Q: The target is a cupin domain-containing protein, and the site mixes prolines and exposed backbone with scattered charges. How does a nanobody grip a surface like that?

A: Proline rings offer nonpolar faces to pack against, while backbone and charged groups need well-placed polar partners to make up for the water they lose. Every structure and outcome here comes from prediction rather than measurement, so real binding may differ.

Q: The target sequence is: MHITRLADAKPFDPPGHRGVGPVRLQGGETAPTEGITVALSHYLPGGQAEMAPQPAETVYVVVAGELVVISEGTEETLRLYDSAHFTAGTLRQVTNRTQLPASILVIRPTGG

The starting nanobody is: QVQLVETGGGLVQAGGSLRLSCAASGSTSSINSIGWFRQAPGKEREFVATINWKRDKAYYADSVKGRFTISRDNGKNMVYLQMHSLKPEDTAIYYCAAIVEDPYGDYGGFAYWGQGTQVTVSS

The two are predicted to dock like this:
Amino acid sequence: MHITRLADAKPFDPPGHRGVGPVRLQGGETAPTEGITVALSHYLPGGQAEMAPQPAETVYVVVAGELVVISEGTEETLRLYDSAHFTAGTLRQVTNRTQLPASILVIRPTGG
Amino acid sequence: QVQLVETGGGLVQAGGSLRLSCAASGSTSSINSIGWFRQAPGKEREFVATINWKRDKAYYADSVKGRFTISRDNGKNMVYLQMHSLKPEDTAIYYCAAIVEDPYGDYGGFAYWGQGTQVTVSS
Repeated sequence: MHITRLADAKPFDPPGHRGVGPVRLQGGETAPTEGITVALSHYLPGGQAEMAPQPAETVYVVVAGELVVISEGTEETLRLYDSAHFTAGTLRQVTNRTQLPASILVIRPTGG
Repeated sequence: QVQLVETGGGLVQAGGSLRLSCAASGSTSSINSIGWFRQAPGKEREFVATINWKRDKAYYADSVKGRFTISRDNGKNMVYLQMHSLKPEDTAIYYCAAIVEDPYGDYGGFAYWGQGTQVTVSS
């Protein structure tokens, strides 16, 4: 069992993101995993991930606030504990259109 | 660590065809995806197409589906955007961009960008 305490979670700076602050929970230098990575991404009001393909199979789980996801010509608002699955290469854009912070778990395979 | 160079832009009449090329160099073994974006004067940069390196699968913006084809040359680090049935609204600077793999899954967008190539479609 490996525990990452949130106070020790390392931030990172993904390209194509504005007003988004993610931290690594599992899967990284300090918490290596065999096949699964988990990030916690915080979106400020107006924060956005630019339209881009998912580099690997991805799951989002909303854990605070709400986020608008645009994918494959569809726009959906995800709220607390809503989740979305994306196959690798699926285009998505993510935006916080509210005046409150929003947060998601981002779950992906390692090295994928 | 990845350099991208676009070629093949130019002037073409409406209904015409053009092929853009993107040459990747440097740490190319880490590339996950190569994509094309475009930017018209006074507009935001717009996604056009991408190809995933591992799956050899392409994805397109709705505005170009059926008219544009993205492809790669295996082993050459070349990506092509074949454009058919060109319209004046396709006029833009076209950029090649790359997503690189990160061993910890930190890649969420295009990190490396070319300088762009102009495409002009006249009536």

Numbering runs sequentially along each chain, with no antibody scheme. Where do the two meet?

A: The binder's CDR3 lies across the target's F12, P15, R24 and the stretch from A52 to P55, with binder D106 forming a salt bridge to R24. The framework joins in: binder R45 pairs with target E50, and binder F47 rests on target M51 and L91.

Q: Take the binder mutations Y59F and G108F. In CDR2, Y59 hydrogen-bonds to the target's A88 backbone and touches G89 and L91. In CDR3, the G108 backbone bonds to target R92. What happens?

A: The pair is computed to be favorable and becomes the parent sequence. The pose shifts, leaving F59 on L91 and F108 against target P53 and P55, while binder Y107 moves from P55 to D13. Covering the prolines with an aromatic ring plausibly outweighs the lost hydrogen bonds, though neither mutation is tested alone.

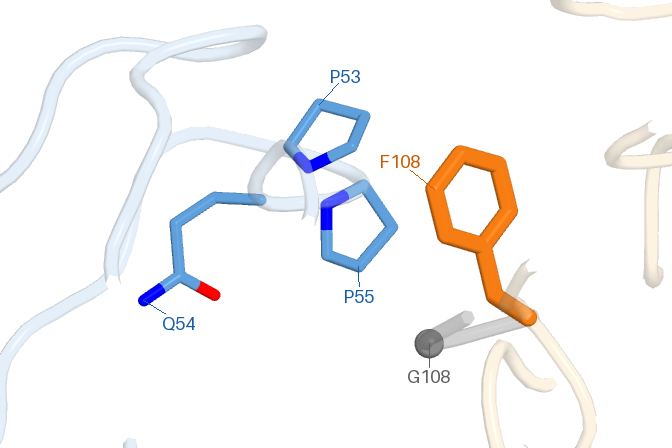
G108F near target P53, Q54 and P55, with the old binder laid onto the new pose, the old side chain gray, the new one orange and target residues blue. Throughout, dashed lines are the polar contacts of just the one model drawn; the description keeps to bonds found in a majority of the models.

Q: What about F59Y with Y107S? F59 sits on target L91, and CDR3's Y107 on target D13.

A: The modelled interaction gets weaker. In a shifted pose, Y59 meets G89 without regaining its hydrogen bond, S107 only grazes target P15 and P55, and binder F108 leaves P53. Lost packing is a likely cost.

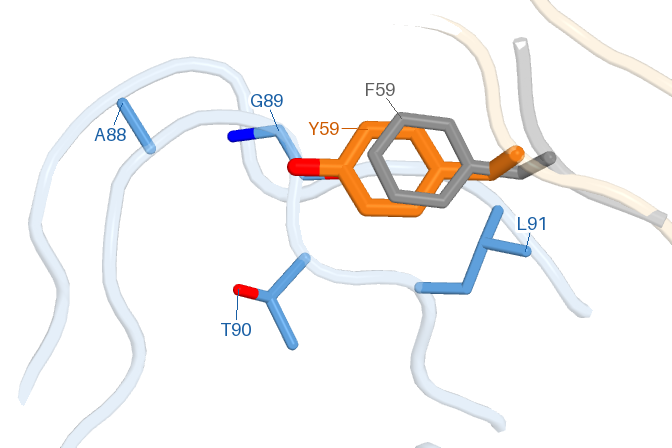
F59Y beside target A88, G89, T90 and L91.

Q: And P103H with F108Y? CDR3's P103 brushes target G111 and G112, while F108 covers target P53 and P55.

A: This variant is computed to be unfavorable. H103 finds no lasting partner, and as the pose shifts, Y108 turns to target F12 and R24, hydrogen-bonding to the arginine. That bond may not repay moving the ring off the prolines.

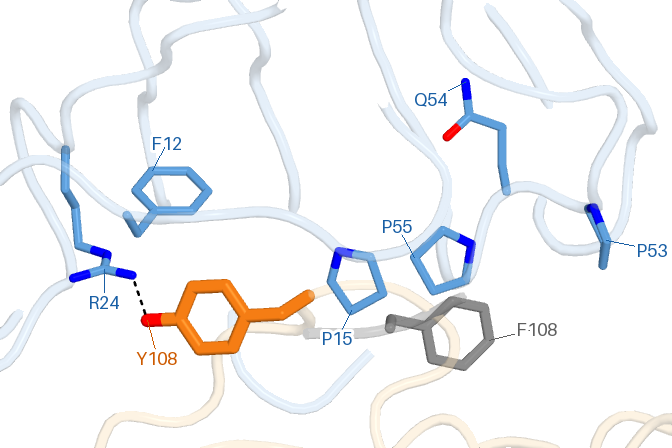
F108Y among target F12, P15, R24, P53 and P55.

Q: Suppose F108Y comes with F110S instead. F108 lies on the target's P53 and P55, and its CDR3 neighbor F110 on A52 and P53.

A: The modelled interaction gets much weaker, and no reliable pose emerges. Serine cannot cover the surface a phenyl ring does, which suggests that position 110 needs bulk, although Y108 may share the blame.

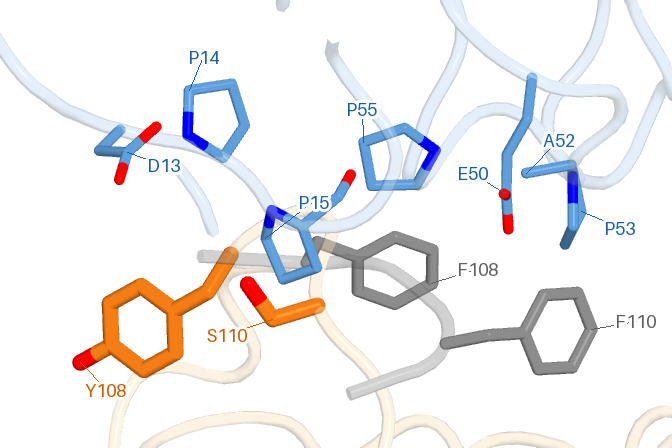
F108Y and F110S, laid onto the parent's pose, near target P15, A52, P53 and P55.

Q: How do R55P and F108M fare? The binder's R55, in CDR2, skims target A88, and F108 has its proline contacts.

A: They are computed to be unfavorable. The new proline settles against A88, and M108 touches target P55 and R92 but not P53. Binder Y107 also loses D13. A flexible methionine may cover the prolines less well than a flat ring.

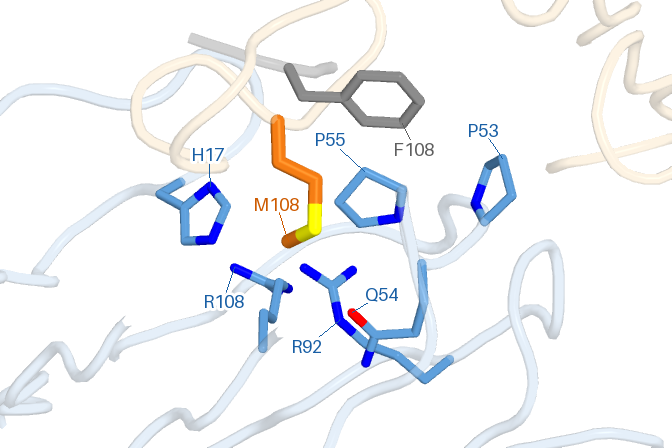
F108M near target P53, P55 and R92.

Q: What of F59N with G109I? F59 contacts target L91, and CDR3's G109 just reaches target P15.

A: The result is computed to be strongly unfavorable, with no dependable placement of the binder. Asparagine is a poor partner for leucine, and isoleucine may crowd a spot suited to glycine. Either could be responsible.

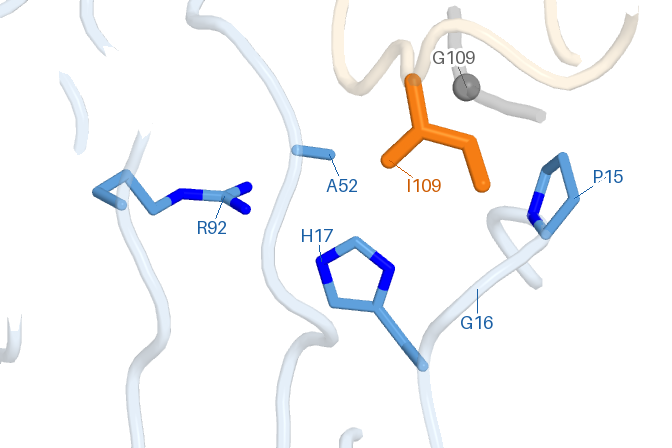
G109I near target P15, G16, H17, A52 and R92.

Q: And F108S with G109V, replacing the ring on target P53 and P55 and the glycine beside target P15?

A: Here the modelled interaction gets far weaker, and the pose is again uncertain. Serine removes the ring, while valine, branched like isoleucine, restricts the backbone. The loop may need glycine's small size or flexibility at 109.

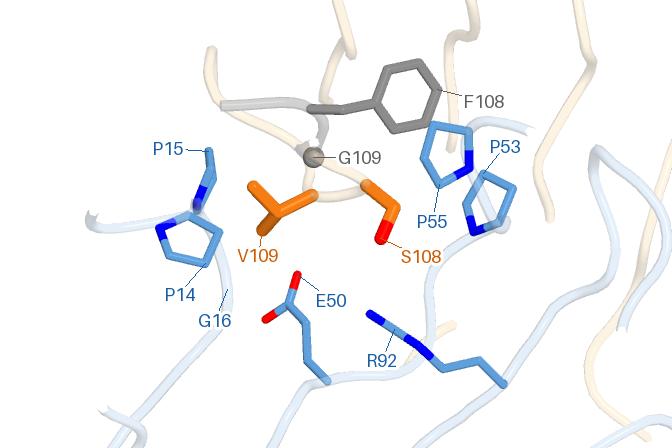
F108S and G109V, laid onto the parent's pose, near target P15, P53, P55 and R92.

Q: What do Y107R and F108H do? Y107 leans on target D13, and F108 on target P53 and P55.

A: They make the modelled interaction weaker. Arginine might seem a natural partner for D13, but R107 holds no steady contact. H108 meets target P14 instead of the earlier prolines, so both original contacts appear to be given up for little.

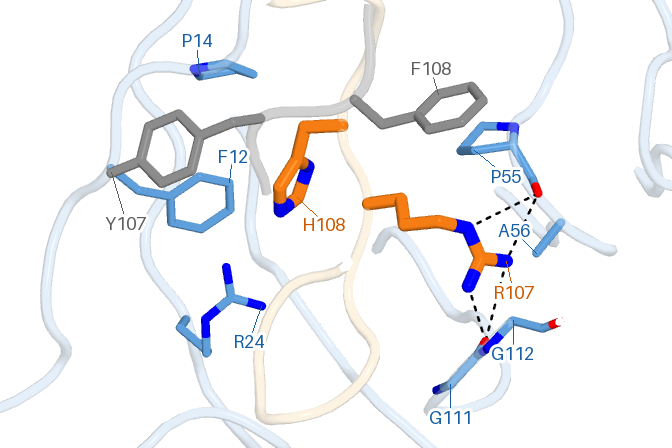
F108H and Y107R near target F12, P14, R24 and P55.

Q: Consider F59M with A111Y. F59 rests on target L91, and CDR3's A111 on target P15.

A: This combination is computed to be very unfavorable, and the binder cannot be placed with confidence. Tyrosine may be too large where alanine already reaches P15, but the loss of the ring at 59 could matter too.

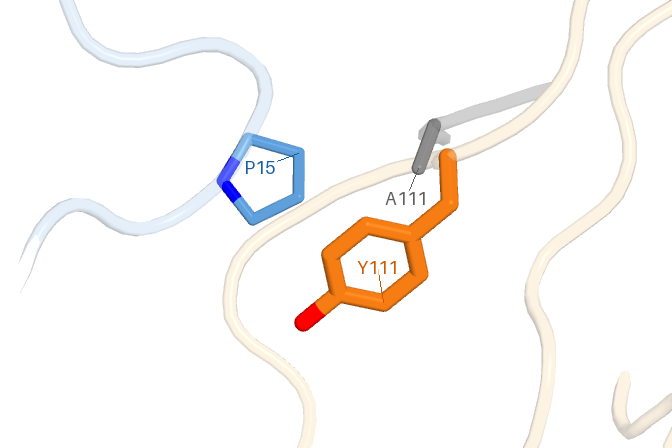
A111Y, laid onto the parent's pose, beside target P15.

Q: How about D106E with Y107V? D106 touches target F12 and pairs with R24, while Y107 touches target D13.

A: The modelled interaction gets weaker. E106 keeps the salt bridge, meets target T37 and bonds to the G28 backbone, and V107 lands on target P55. But the pose shifts, pulling binder F47, F59 and I99 off M51, L91 and P53 respectively. The new contacts seem not to offset that rearrangement.

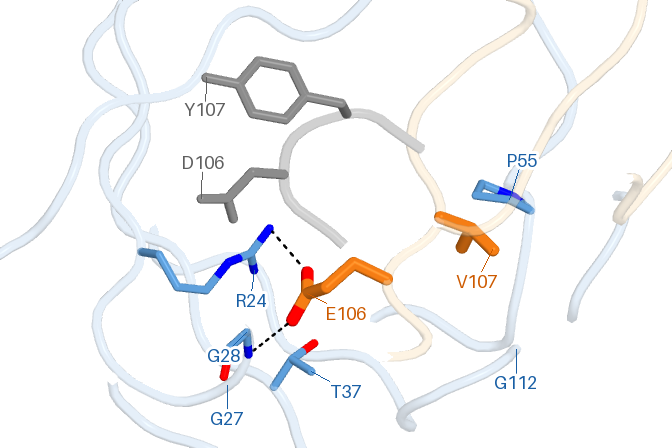
D106E and Y107V near target R24, G28, T37 and P55, with the old binder laid onto the new pose.

Q: What about G105Y with F110W? CDR3's G105 has no steady partner, and F110 lies on target A52 and P53.

A: These are computed to be favorable, and both enter the parent sequence. Y105 lies against target P55, A56 and R108 and hydrogen-bonds to the P109 backbone. W110 stays on A52 and bonds to the target's M51 backbone, which phenylalanine's ring cannot do. Both plausibly help by pairing a broad ring with a hydrogen-bond donor.

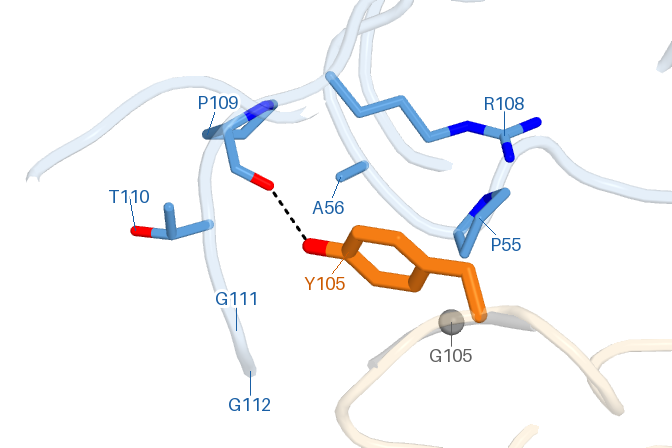
G105Y beside target P55, A56, R108 and P109.

Q: And R55H with I99R? Binder R55 lightly touches target A88, and CDR3's I99 sits against target P53.

A: The modelled interaction gets much weaker, with no trustworthy pose. Putting a charge against the nonpolar proline is the likelier cause, though the histidine's effect cannot be separated out.

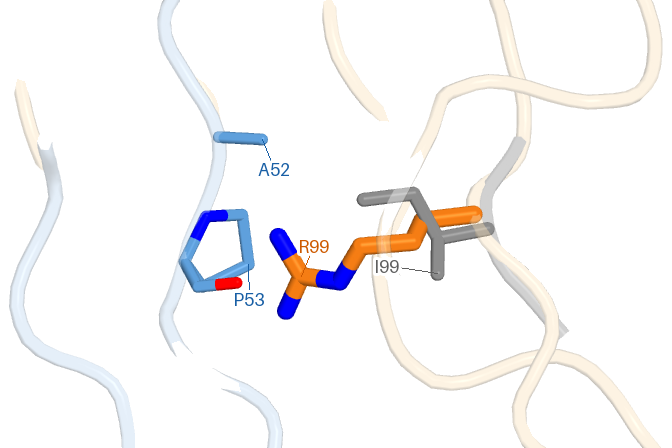
I99R, laid onto the parent's pose, near target A52 and P53.

Q: How does T50I with W110I turn out? CDR2's T50 now contacts target L91, while W110 holds target A52 and the M51 backbone.

A: It is computed to be strongly unfavorable, and the binding geometry is unresolved. Isoleucine has neither tryptophan's flat face nor its donor, so nonpolar character alone may not suffice at 110. Position 50 also loses a hydroxyl.

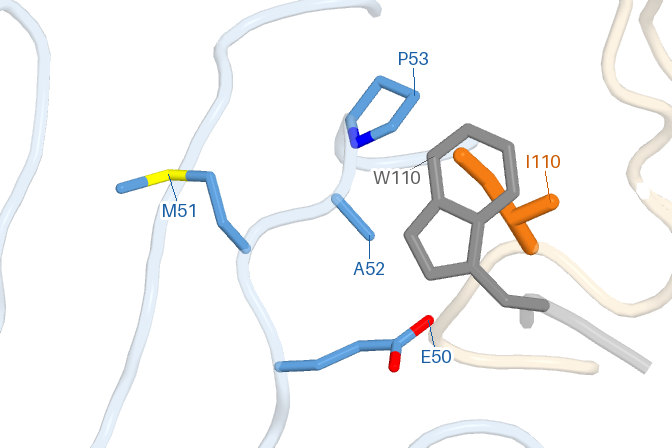
W110I near target E50, M51, A52 and P53.

Q: What of T50V with E101L? T50 is against target L91, and CDR3's E101 has no regular partner.

A: The modelled interaction gets far weaker. V50 moves to target P53, L101 makes no steady contact, and binder F59 and F108 add contacts with G89 and Q54. These changes do not explain so large a drop.

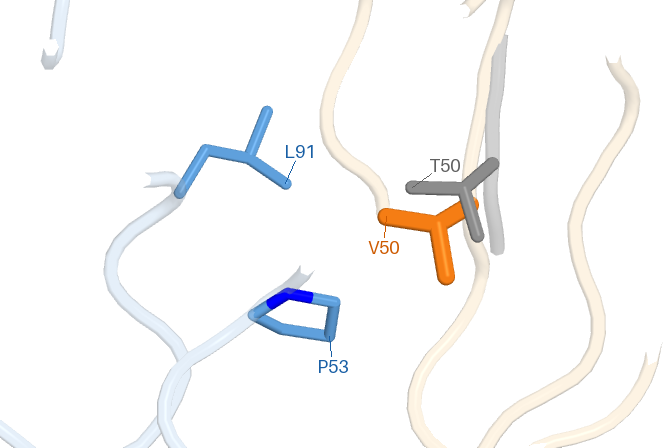
T50V near target P53 and L91.

Q: Take Y105H with F108Y. Y105 spans target P55, A56 and R108 and bonds to the P109 backbone, while F108 covers target P53 and P55.

A: The variant is computed to be unfavorable. H105 keeps P55 and R108 and reaches G112, but loses A56 and the hydrogen bond. Y108 stays on the prolines, adds Q54 and bonds to the P53 backbone. The smaller ring at 105 may be the cost, although the other F108Y variants also do worse.

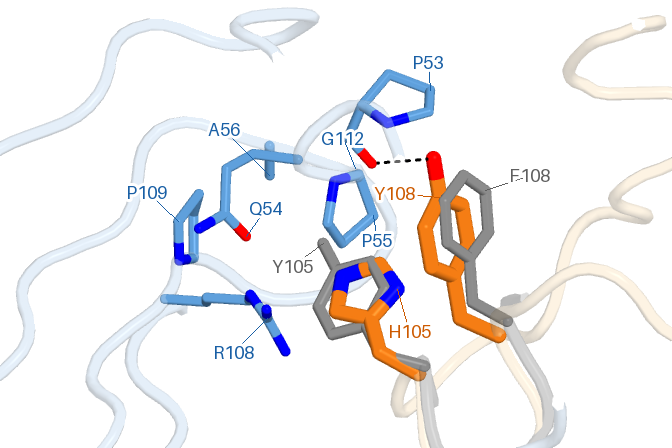
Y105H and F108Y near target P53, Q54, P55, A56, R108 and P109.

Q: And S33W with A58T? CDR1's S33 grazes target P53, and CDR2's A58 has no stable contact.

A: The modelled interaction gets stronger, so both are kept. W33 packs against P53, while T58 stays without a partner. Binder F59 gains G89 and Y107 regains D13, though T50 leaves L91 and Y105 loses its bond to P109. Fuller coverage of P53 is the likely benefit, but tryptophan is not tested alone.

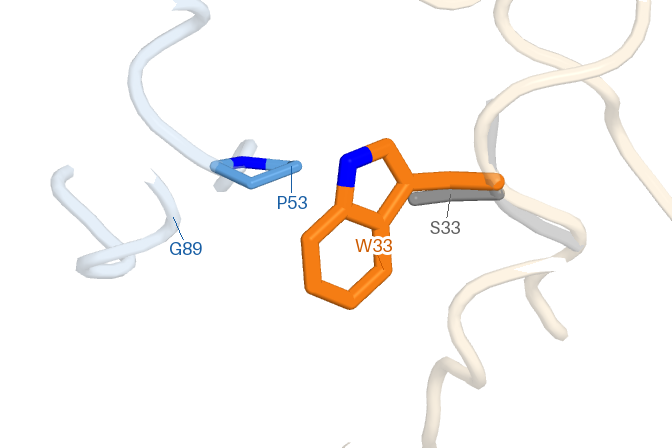
S33W near target P53 and G89.

Q: Which design is best overall?

A: The one carrying S33W, A58T, Y59F, G105Y, G108F and F110W. Its modelled interaction is far stronger than the starting nanobody's, with moderate confidence in the interface.

Its sequence is: QVQLVETGGGLVQAGGSLRLSCAASGSTSSINWIGWFRQAPGKEREFVATINWKRDKTFYADSVKGRFTISRDNGKNMVYLQMHSLKPEDTAIYYCAAIVEDPYYDYFGWAYWGQGTQVTVSS

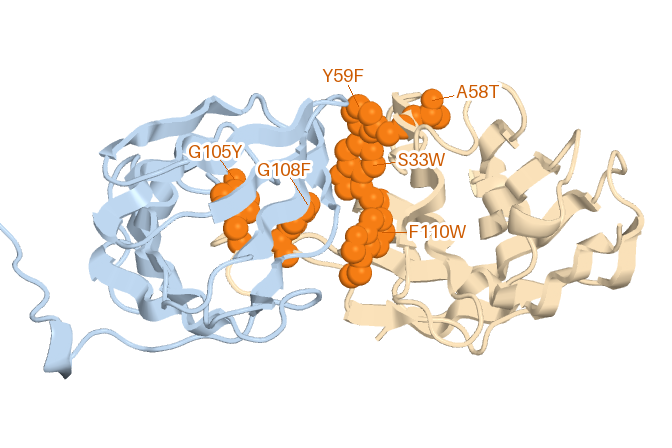
The final complex, with the target pale blue, the binder pale orange and side chains that differ from the start as orange spheres.

Q: What does this target want from a binder?

A: The predictions favor nonpolar, largely aromatic cover for the target's P53 and P55, supplied by binder W33, I99, Y105 and F108. They also favor a large ring at binder position 110, where tryptophan bonds to the target's M51 backbone, and the binder's F47 and F59 against target L91. Charges pair up around this patch: binder D106 with target R24, R45 with E50, and E44 with R18.

Since mutations come in pairs, the cautions are tentative. The predictions favor keeping binder G109 and A111 small and retaining T50 and Y107. They argue against a charge at 99, replacing the ring at 110 with serine or isoleucine, or swapping out phenylalanine at 108, even when the replacement offers an extra hydrogen bond.